User: One aspartate stands out on this target: the antibody's heavy chain crowds around it, and the light chain reaches it too. The target is the flagellar protein FliL from Paenibacillus larvae, possibly just one domain of it, and the binder is an antibody Fv.
Target sequence: MVKDVTTNLASPGTFVKVSFAFEMDSKKAKADLENLLDSRVKGTIIRTLSDMTAEQVQGSKGQDNLTKTLEKLINDQIKEGKVRQVSITDIVVQ
Starting design: VH: EVQLQQPGPVLVKPGASVRMSCKASGYIFTYDRFNWVKQSHGKSLEWIGIIVPALGTLKYNQKFKGKATLTVDTSSSTAYMELNSLTSEDSAVYYCTRENPYSKDGEYKIYWGQGTSVTVSS VL: DVVLTQTPLSLPVNIGDQASISCKSTKSDFEEIDDIFIDWYLQKPGQSPQLLIYLNSERASGVPDRFSGSGSGTDFTLKISRVEAEDLGVYYCFQEIPPYTFGSGTKLEIK

Predicted complex (target, then binder):
């Protein structure tokens, strides 16, 4: 499952589009995640990206911290099943 | 329980600098965000800047670039703001805030200090 | 620069009335991003601001359900379904993505 998020970065006048891939353990967990991504999870992703510089969002440490945090956040909220991994599949910084 | 402690009122002369503290209880968590906010007497709130220690984020409102300097001492859980070259227009209450967008359950929490009143007089 | 314009600047009400406060953003380049996030604060006399609403519509912990937020794009609204005396003060909207900025404020006061 893939979701694109576009928002401002901390660097002035800089935007980012990040493509996330979510690996779920069931179809039911996938359905729960789709609802969460239209709500607080999307807000958390956008606020987190907004605090990052272009260098950080393109760096492995920043990406690992973001994806690990999202895995925890999502798994604390989904009803059945789990997200096994959150990955970043593409980043466009402008 | 997380609380922010700011010093009481300060009186300073024009042209001087002031450095004010914002002491947080407990340890700084990953991605804790510290903001500073100005409120002149009888006026609206103005965002000054944000510092996110774990990310090294440091961003200022353009109006306050060169005026304000934000730092954090993570060992003492204390955020600092220094204002330089003070004028009467810098007389205001200055708030610090602490927030963590990654709270468990998705619950957003933000804490405000009580504010430090700065008066610049000749 | 982004400006958040609140209307009205002063909103006189009777206890029990419904109140509605508008917050409008001037920045047009938000068309390139998914969402703008607006928070709402109440500052009671002599107090620090307190968070009411975040993410446009989410109530902060402990905030009564008579407070609701809505809006999208550049237009956002805070509503109070039944004003109580403890709701009096100045309301501020705040944009929680760069550029960070506060609205001009709306004073809710008794007629």
């Amino acid at each position: 499952m893939v979701k694109d998020v576009t928002t401002n970065l901390a660097s002035p006048g800089t935007f980012v589009k990040v493509s996330f891939a979510f690996e779920m353990d069931s179809k039911k967990a996938k359905a729960d995640l789709e609802n969460l991504l239209d709500s607080r999870v999307k807000g958390t992703i956008i606020r987190t990206l907004s605090d990052m510089t272009a260098e950080q969002v393109q760096g492995s440490k920043g990406q690992d911290n973001l994806t690990k945090t999202l895995e925890k956040l999502i798994n604390d909220q989904i009803k059945e099943g789990k997200v096994r991994q959150v990955s970043i599949t593409d980043i466009v910084v402008q | 329980e997380v609380q922010l402690q700011q010093p009481g009122p300060v009186l300073v002369k024009p042209g001087a600098s002031v450095r004010m503290s914002c002491k947080a209880s407990g340890y700084i968590f990953t991605y804790d965000r510290f903001n500073w906010v100005k409120q002149s007497h009888g006026k609206s709130l103005e965002w000054i800047g944000i510092i996110v220690p774990a990310l090294g984020t440091l961003k200022y409102n353009q109006k306050f670039k060169g005026k304000a300097t934000l730092t954090v001492d993570t060992s003492s859980s204390t955020a600092y703001m220094e204002l330089n070259s003070l004028t009467s227009e810098d007389s205001a209450v200055y708030y610090c805030t602490r927030e963590n967008p990654y709270s468990k359950d998705g619950e957003y929490k933000i804490y405000w200090g009580q504010g430090t009143s700065v008066t610049v007089s000749s | 620069d982004v400006v958040l314009t609140q209307t009205p600047l002063s909103l006189p009400v009777n206890i029990g009335d419904q109140a509605s406060i508008s917050c409008k953003s001037t920045k047009s380049d938000f068309e390139e991003i998914d969402d703008i996030f607006i928070d709402w604060y109440l500052q009671k006399p002599g107090q620090s601001p307190q968070l009411l609403i975040y993410l446009n519509s989410e109530r902060a912990s402990g905030v009564p359900d008579r407070f609701s937020g809505s809006g999208s794009g550049t237009d956002f609204t805070l509503k109070i379904s039944r004003v109580e005396a403890e709701d009096l003060g100045v309301y501020y909207c705040f944009q929680e993505i760069p550029p960070y900025t506060f609205g001009s404020g709306t004073k809710l006061e008794i007629k």
What holds the two together at the outset?

Expert: Every verdict here is a structure prediction model's opinion of the interface; nothing has been measured at the bench. Residues are numbered straight along each chain as shown, with HC for heavy and LC for light. The aspartate is the target's Asp51. In the starting model, HC Arg33 forms a salt bridge with it, HC Val52 and Leu55 lie against it, the side chain of HC Thr57 hydrogen-bonds to its backbone, and LC Tyr100 hydrogen-bonds to it. Further along, HC Tyr102 touches the target's Thr44 and Thr69, while LC Ile33 covers the strand around Thr6, Thr7 and Asn8.

User: Start with a double mutant: HC Gly56→Asp in CDR-H2 and LC Glu32→Asn in CDR-L1. Does it weaken the interaction between binder and target?

Expert: No, the interaction is predicted to be essentially unaffected, and the working design stays as it is. HC Gly56 only grazes the target's Gln56, and Asp56 has no steady contact. LC Asn32 still rests on the target's Phe15, as Glu32 does. HC Lys104 also loses its touch on the target's Asp76. Probably neither swapped position bears much of the load.

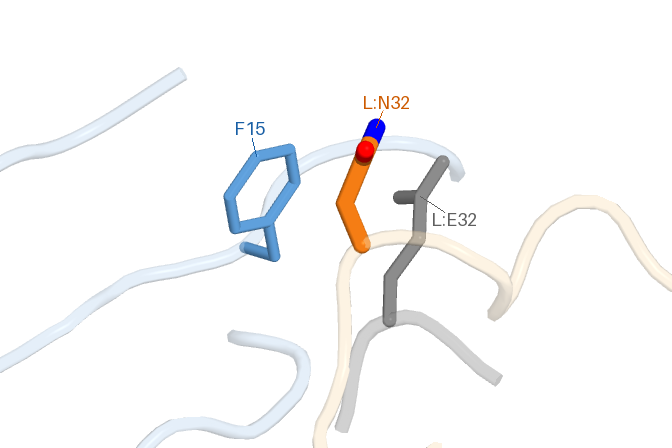
The LC Glu32→Asn swap beside the target's Phe15, with the old side chain in gray, the new one in orange and the target in blue. Dashes in these pictures mark polar contacts in a single prediction; the text counts only contacts that most of the models share.

User: Next, HC Tyr31→Ile in CDR-H1 with HC Leu55→Glu in CDR-H2. Does this mutant lose or gain affinity relative to the working design?

Expert: It loses affinity, by a large margin in the prediction, and neither swap is kept. In the working design, HC Tyr31 lightly meets the target's Asn65, Leu66 and Thr69. HC Leu55 lies on Asp51, and its backbone hydrogen-bonds to Gln56. The mutant has no reliable modelled placement, so its new contacts can't be read. A likely reason is that Glu55 sets a negative charge beside the target's negative Asp51, though the two swaps aren't separated.

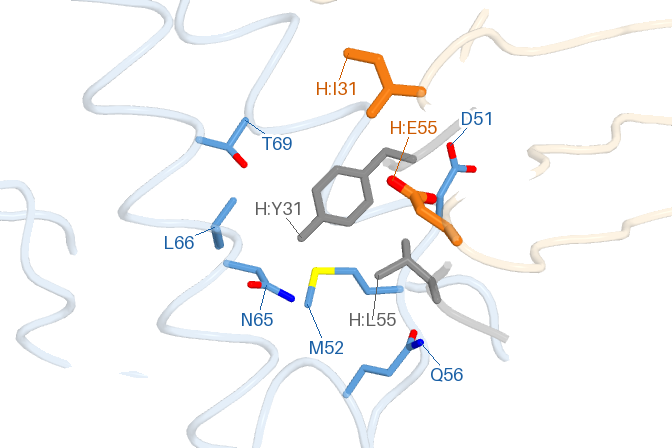
HC Leu55→Glu and HC Tyr31→Ile, with the target's Asp51, Met52, Gln56, Asn65, Leu66 and Thr69.

User: Characterise the effect on binding of HC Thr57→Pro in CDR-H2 together with HC Gly106→Asn in CDR-H3.

Expert: Unfavourable: predicted binding suffers badly, and the working design is unchanged. The side chain of HC Thr57 hydrogen-bonds to the backbone of Asp51, while HC Gly106 only brushes the target's Arg40 and Gln77. Again the model can't place the mutant with any certainty. Proline's side chain can't form a hydrogen bond, which may be the main loss, but Asn106 could contribute.

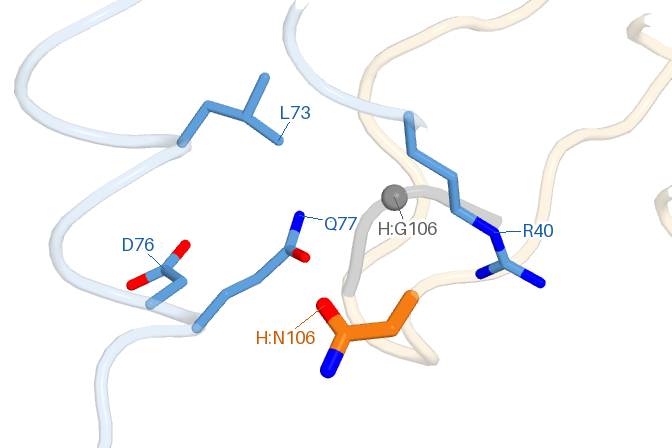
HC Gly106→Asn, the mutant laid onto the earlier design's pose, near the target's Arg40, Leu73, Asp76 and Gln77.

User: Now the light chain: LC Asp35→Gly in CDR-L1 and LC Glu96→Tyr in CDR-L3. Does this weaken the interaction?

Expert: No, the model sees it as essentially unaffected, and neither swap is carried forward. LC Asp35 gives up a salt bridge with the target's Lys42, and Gly35 has nothing to replace it. LC Glu96 trades its salt bridge with Arg47 for a tyrosine that hydrogen-bonds to the same arginine and lies against it. Two minor contacts also go, HC Lys104 with Asp76 and LC Pro98 with Asn8. Tyrosine, both polar and aromatic, perhaps makes up for the missing charge at Arg47.

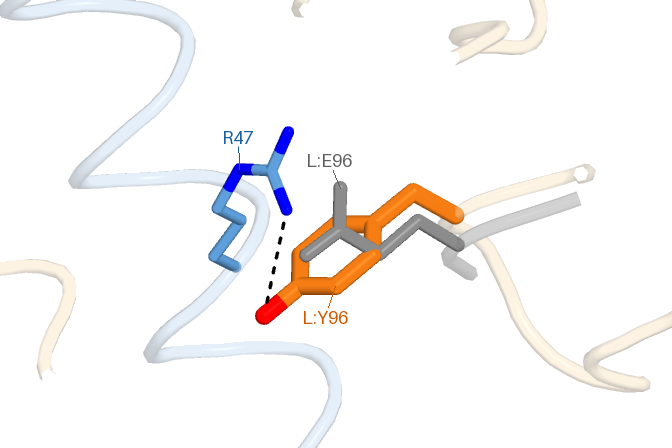
LC Glu96→Tyr facing the target's Arg47.

User: Back to CDR-H3, with HC Asp105→Ser and HC Glu107→Asn. Does the mutant gain or lose affinity?

Expert: Neither gain nor loss is predicted, so the working design stands. Both acids just skim the target's Arg40, and both replacements lose even that. Opposite charges should attract here, but at this stage the acids are probably held too loosely to matter.

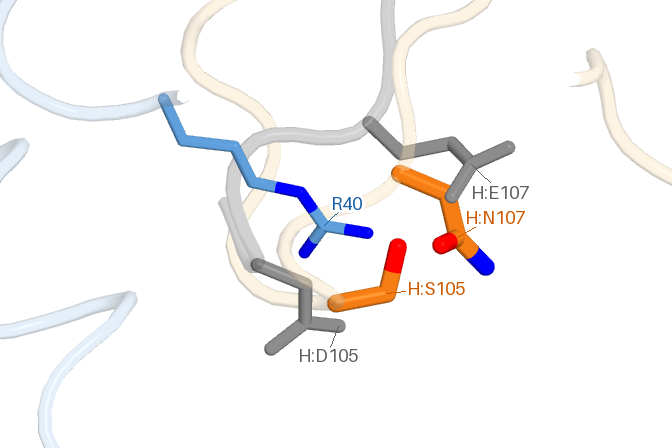
HC Asp105→Ser and HC Glu107→Asn near the target's Arg40.

User: Characterise a four-swap mutant: HC Tyr102→Phe, HC Ser103→Thr and HC Glu107→Asp, all in CDR-H3, plus LC Glu32→Tyr in CDR-L1.

Expert: Favourable: binding is predicted to improve, and all four swaps join the working design. HC Tyr102 touches Thr44 and Thr69 and hydrogen-bonds to Thr48. Phe102 gives up that bond but lies against Thr44, Thr48, Thr69, Leu70 and Leu73. Thr103 makes a faint contact with Leu73, Asp107 makes none that lasts, and LC Tyr32 stays on Phe15. A few contacts are lost elsewhere, from HC Lys104, LC Ile33 and LC Pro98. Phenylalanine's nonpolar ring plausibly suits the leucines, but the four swaps are judged together.

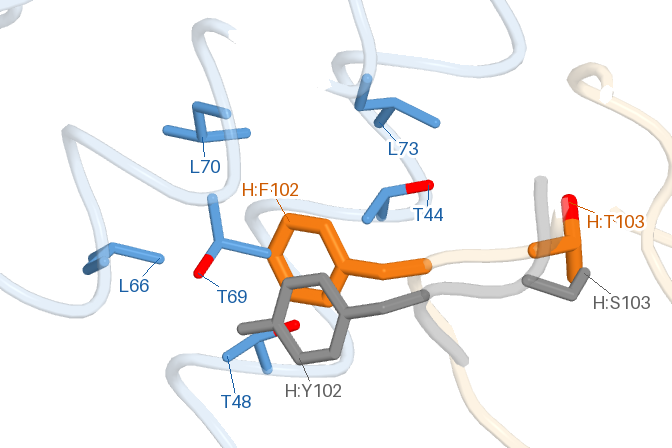
HC Tyr102→Phe and HC Ser103→Thr, with the target's Thr44, Thr48, Leu66, Thr69, Leu70 and Leu73.

User: From that new working design, take HC Phe102→Tyr, a reversal, with LC Tyr100→Lys in CDR-L3. Does it weaken the interaction?

Expert: Yes, the predicted interaction weakens, and both swaps are dropped. Tyr102 keeps only Thr69 out of phenylalanine's wider set of neighbours. LC Lys100 replaces tyrosine's hydrogen bond to Asp51 with a salt bridge, yet HC Val52 and Leu55 both come away from that aspartate. Tyrosine's hydroxyl is probably a poor match for the leucines; how much Lys100 contributes is unclear.

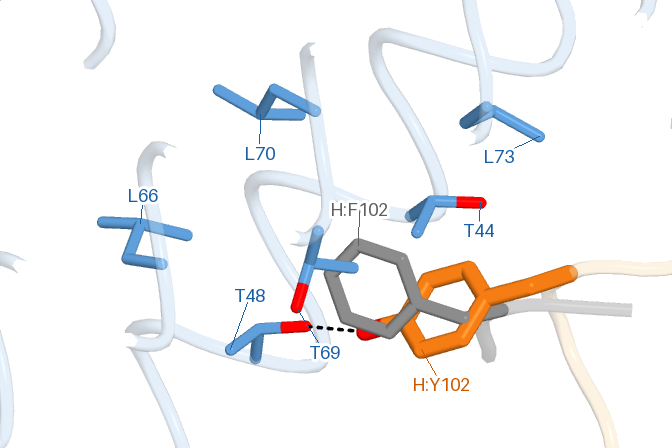
HC Phe102→Tyr, with the target's Thr44, Thr48, Leu66, Thr69, Leu70 and Leu73.

User: HC Arg33→Tyr in CDR-H1, paired with HC Gly106→Val in CDR-H3: does affinity go up or down relative to the working design?

Expert: Down, and the predicted loss is large; the working design stays put. HC Arg33 holds the salt bridge to Asp51, and the backbone of HC Gly106 hydrogen-bonds to the target's Arg40. With both residues replaced, the model commits to no particular placement. Tyrosine carries no positive charge to pair with Asp51, which is the likelier fault, though Val106 isn't cleared.

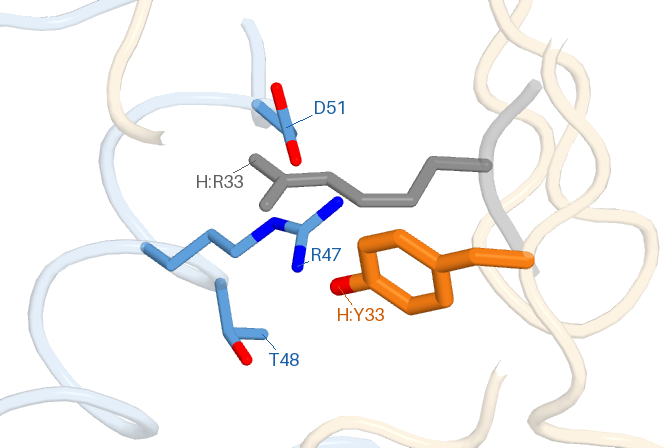
HC Arg33→Tyr, with the target's Arg47, Thr48 and Asp51.

User: Characterise the effect of HC Pro101→Leu in CDR-H3 with LC Pro98→Trp in CDR-L3.

Expert: Neutral: predicted binding is unaltered, and neither swap is kept. The contacts still rearrange as the binder shifts on the target. HC Pro101 leaves Thr44, where its backbone also hydrogen-bonds, and Leu101 settles on Leu73. LC Trp98 keeps the backbone hydrogen bond to Asn8, and its side chain adds hydrogen bonds to the backbone of Leu9 and Ala10. Meanwhile HC Phe102 loses Thr48 and Thr69. The gains and losses perhaps cancel out.

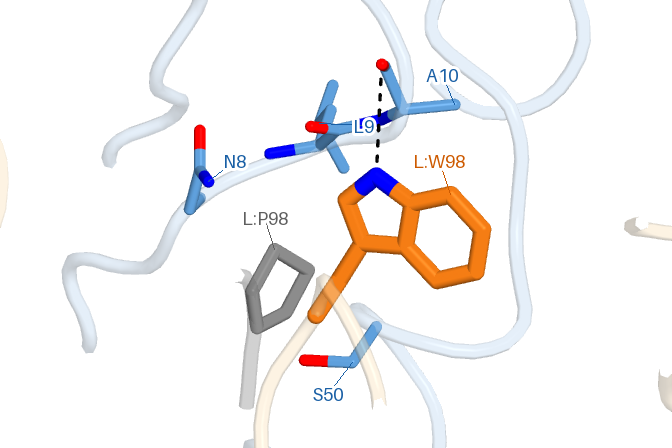
LC Pro98→Trp, with the target's Asn8, Leu9, Ala10 and Ser50.

User: Another four-swap mutant: HC Thr30→Asp and HC Arg33→Tyr in CDR-H1, HC Gly106→Ile in CDR-H3, and LC Tyr100→Gly in CDR-L3. Does it weaken the interaction?

Expert: Yes, and severely, according to the model; nothing is carried forward. HC Thr30 merely grazes Asn65, but HC Arg33 and LC Tyr100 both bond to Asp51, and the backbone of HC Gly106 bonds to Arg40. The mutant's placement is too uncertain to show what replaces them. As before, losing the positive charge at 33 is a plausible cause, but four swaps at once can't prove it.

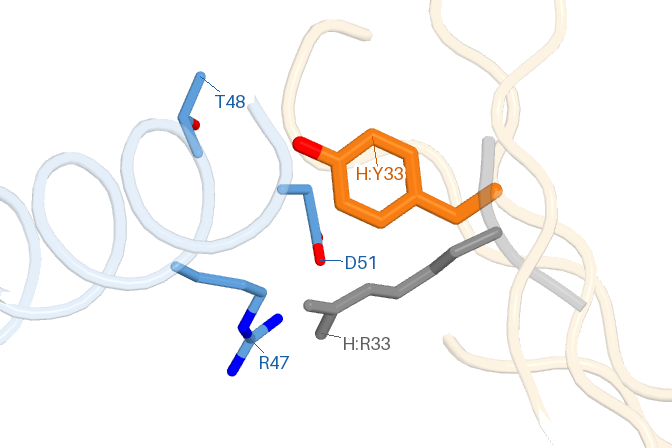
HC Arg33→Tyr in the four-swap mutant, with the target's Arg47, Thr48 and Asp51.

User: HC Tyr31→His in CDR-H1, with HC Phe102→Tyr in CDR-H3 again. Gain or loss of affinity?

Expert: A loss is predicted, and the working design keeps Tyr31 and Phe102. HC Tyr31 touches Thr48 and Thr69, and its side chain hydrogen-bonds to the backbone of Leu66; His31 touches Leu73 instead. Tyr102 ends up on Gln77, away from all of phenylalanine's neighbours. The backbone bond from HC Pro101 to Thr44 also disappears. The more polar ring at 102 may again be at fault, but His31 could share the blame.

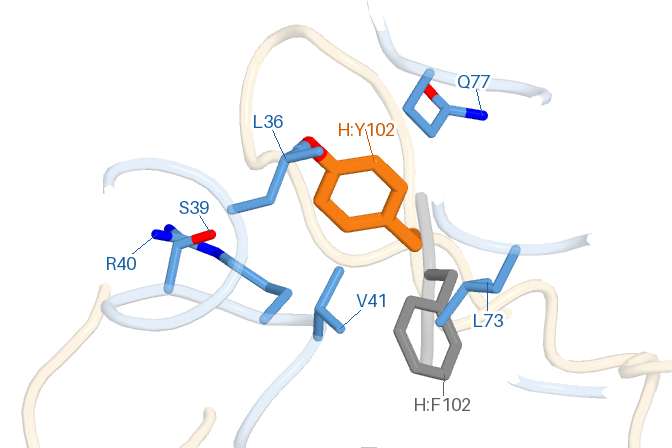
HC Phe102→Tyr, the old binder laid onto the new pose, with the target's Leu36, Ser39, Arg40, Val41, Leu73 and Gln77.

User: Characterise HC Phe102→Thr with HC Gly106→Thr, both in CDR-H3.

Expert: Unfavourable: binding is predicted to suffer, and both swaps are set aside. Thr102 touches only Lys72, far less than the threonines and leucines Phe102 covers. Thr106 has no steady contact, and glycine's backbone bond to Arg40 is gone. HC Glu99 does gain a salt bridge with Arg47, and HC Tyr108 a hydrogen bond to it, but these don't rescue the mutant. Threonine is probably too small to cover that patch.

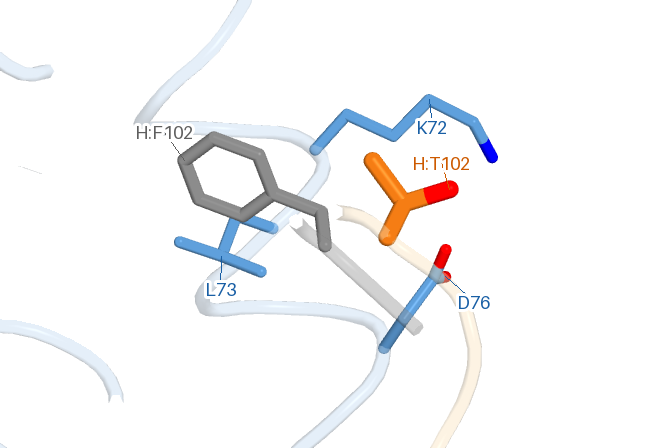
HC Phe102→Thr, the old binder laid onto the new pose, with the target's Lys72, Leu73 and Asp76.

User: Now HC Gly106→Thr again, this time with Phe102 left alone and LC Tyr32→Thr in CDR-L1. Does it weaken the interaction?

Expert: No, the predicted interaction tightens, and both swaps enter the working design. Neither new side chain does much directly: Thr106 has no steady contact, and LC Thr32 just brushes Thr6 and Phe15, where Tyr32 has a firmer hold on Phe15. The gains appear nearby. HC Glu99 forms a salt bridge with Arg47, the backbone of HC Pro101 bonds to Arg40, and Phe102 reaches Leu66 as well. The side-chain bond from HC Lys59 to the backbone of Ala10 is lost. The new charge pair at Arg47 may help, but the two swaps can't be credited separately.

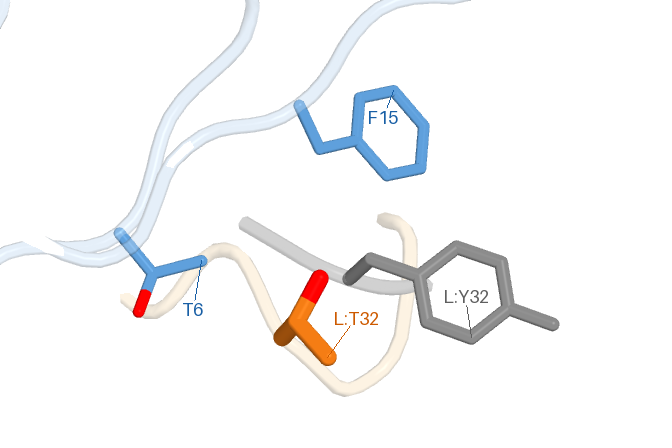
LC Tyr32→Thr, with the target's Thr6 and Phe15.

User: HC Glu99→Lys, HC Phe102→Trp and HC Thr103→Asp in CDR-H3, plus LC Ile33→Gln in CDR-L1. Which way does affinity move?

Expert: Sharply down in the prediction, so none of the four is kept. Trp102 isn't short of contacts: it keeps all of phenylalanine's neighbours, adds Ile45 and hydrogen-bonds to Thr48. LC Gln33 hydrogen-bonds to Thr7 and Asn8. Elsewhere, HC Glu99's salt bridge with Arg47 goes, as do the bonds to Arg40 from HC Pro101, Thr103 and Asp105. Lys99 sets positive charge near positive Arg47, a plausible cause, but no single swap is isolated.

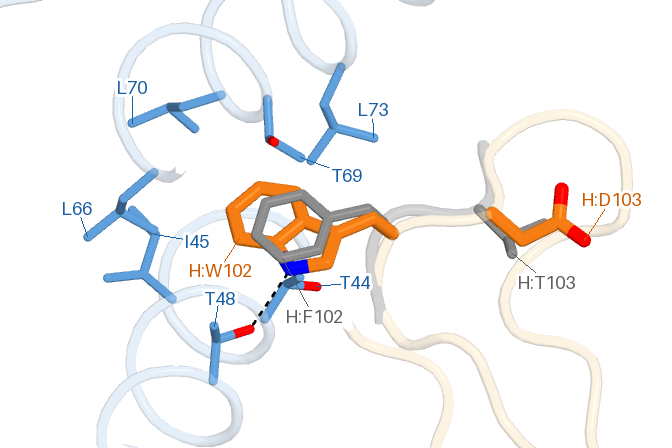
HC Phe102→Trp and HC Thr103→Asp, with the target's Thr44, Ile45, Thr48, Leu66, Thr69, Leu70 and Leu73.

User: Characterise HC Phe102→Arg and HC Thr103→Ile in CDR-H3, with LC Phe37→Asn in CDR-L1 and LC Tyr100→Val in CDR-L3.

Expert: Unfavourable: predicted binding falls steeply, and the working design is unchanged. HC Phe102 spans the threonines and leucines, the backbone of HC Thr103 bonds to Arg40, LC Phe37 lies on Gly43 and Ile46, and LC Tyr100 hydrogen-bonds to Asp51. The model can't say with confidence where the replacements go. A charged arginine probably sits badly against the leucines, though the other three swaps may also hurt.

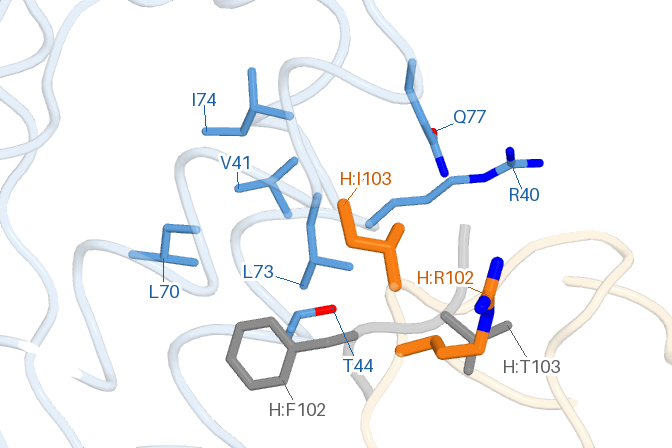
HC Phe102→Arg and HC Thr103→Ile, with the target's Arg40, Val41, Thr44, Leu70, Leu73, Ile74 and Gln77.

User: HC Arg33→Lys in CDR-H1 keeps the positive charge. Paired with HC Leu55→Asp in CDR-H2, does it weaken the interaction?

Expert: Yes, the predicted weakening is large, and both swaps are rejected. HC Arg33 bridges to Asp51 despite sitting close to the like-charged Arg47, and HC Leu55 lies on the same aspartate. The modelled placement of the mutant is unreliable. Since lysine keeps the charge, the likelier problem is Asp55, a second acid beside Asp51; still, lysine may not be an equal stand-in for arginine.

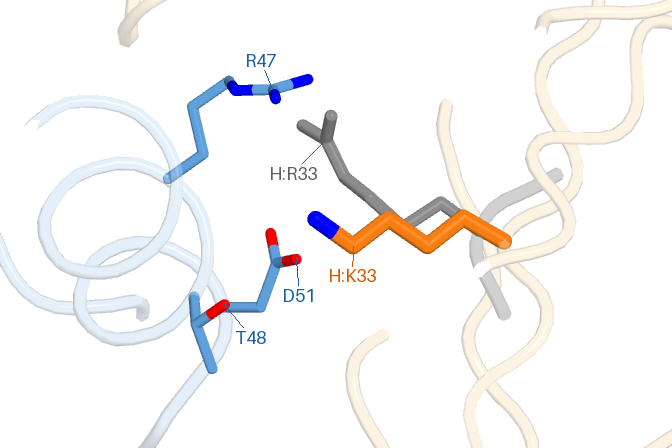
HC Arg33→Lys, the mutant laid onto the earlier design's pose, with the target's Arg47, Thr48 and Asp51.

User: Finally, LC Phe37→Met in CDR-L1 with LC Pro98→Gly in CDR-L3. Is affinity gained or lost?

Expert: Gained, the model predicts, and both swaps are carried forward. The contacts only partly explain it. Met37 grazes Ile46, where Phe37 also covers Gly43; Gly98 grazes Asn8, while Pro98 rests on Ser50. LC Tyr100 even loses its hydrogen bond to Asp51. In return, HC Pro101 touches Thr44 and LC Ile97 touches Ile46. The smaller side chains perhaps let neighbouring residues sit closer.

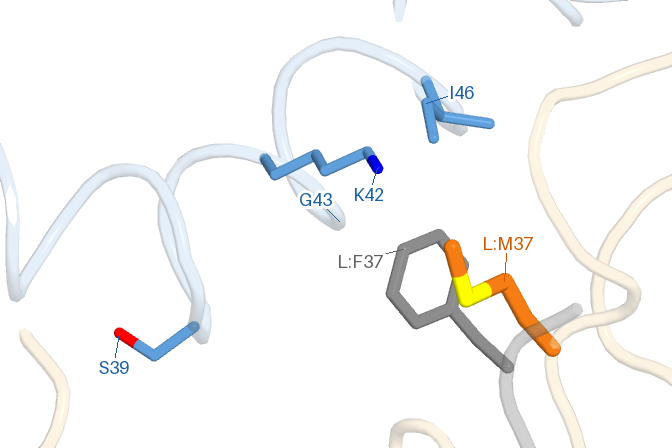
LC Phe37→Met, with the target's Ser39, Lys42, Gly43 and Ile46.

User: Where does that leave the design?

Expert: This last mutant is the overall best, predicted to bind far better than the start. It carries HC Phe102, Thr103, Thr106 and Asp107, and LC Thr32, Met37 and Gly98.
Final design: VH: EVQLQQPGPVLVKPGASVRMSCKASGYIFTYDRFNWVKQSHGKSLEWIGIIVPALGTLKYNQKFKGKATLTVDTSSSTAYMELNSLTSEDSAVYYCTRENPFTKDTDYKIYWGQGTSVTVSS VL: DVVLTQTPLSLPVNIGDQASISCKSTKSDFETIDDIMIDWYLQKPGQSPQLLIYLNSERASGVPDRFSGSGSGTDFTLKISRVEAEDLGVYYCFQEIGPYTFGSGTKLEIK

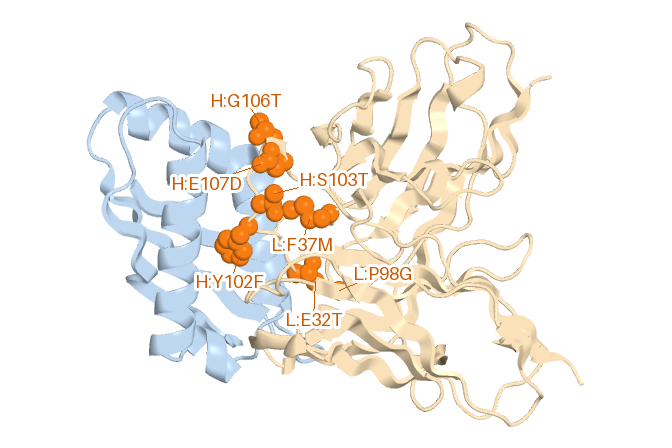
The whole final complex, target in pale blue and binder in pale orange, with the side chains that differ from the start as orange spheres.

User: So what does this target want from a binder?

Expert: The predictions favor a heavy chain anchored at two places. Around Asp51, they favor arginine at HC 33, a nonpolar leucine at HC 55 and threonine at HC 57. Tyrosine or lysine at 33, an acid at 55 and proline at 57 all appear in mutants with large predicted losses, though always alongside other swaps. An extra acid next to Asp51 is best avoided.

The second anchor is HC 102, over Thr44, Thr48, Leu66, Thr69, Leu70 and Leu73. Phenylalanine is favored; tyrosine, threonine and arginine all come with losses. Tryptophan does too, but in a bundle that leaves its own effect open. Tyrosine at HC 31 supports this patch, and neither isoleucine nor histidine fares well there, again in company.

Arg40 and Arg47 favor acids facing them: in the final model HC Asp105 pairs with Arg40, and HC Glu99 and LC Glu96 pair with Arg47. LC Tyr96 also seems acceptable, whereas lysine at HC 99 looks risky.

The light chain's edge is more forgiving. LC 32 and 98 accept quite different side chains, and methionine serves at LC 37. At HC 106, threonine appears in both a better and a worse mutant, so its neighbours matter. All of this is modelled preference, and whether any of these designs really binds remains unknown.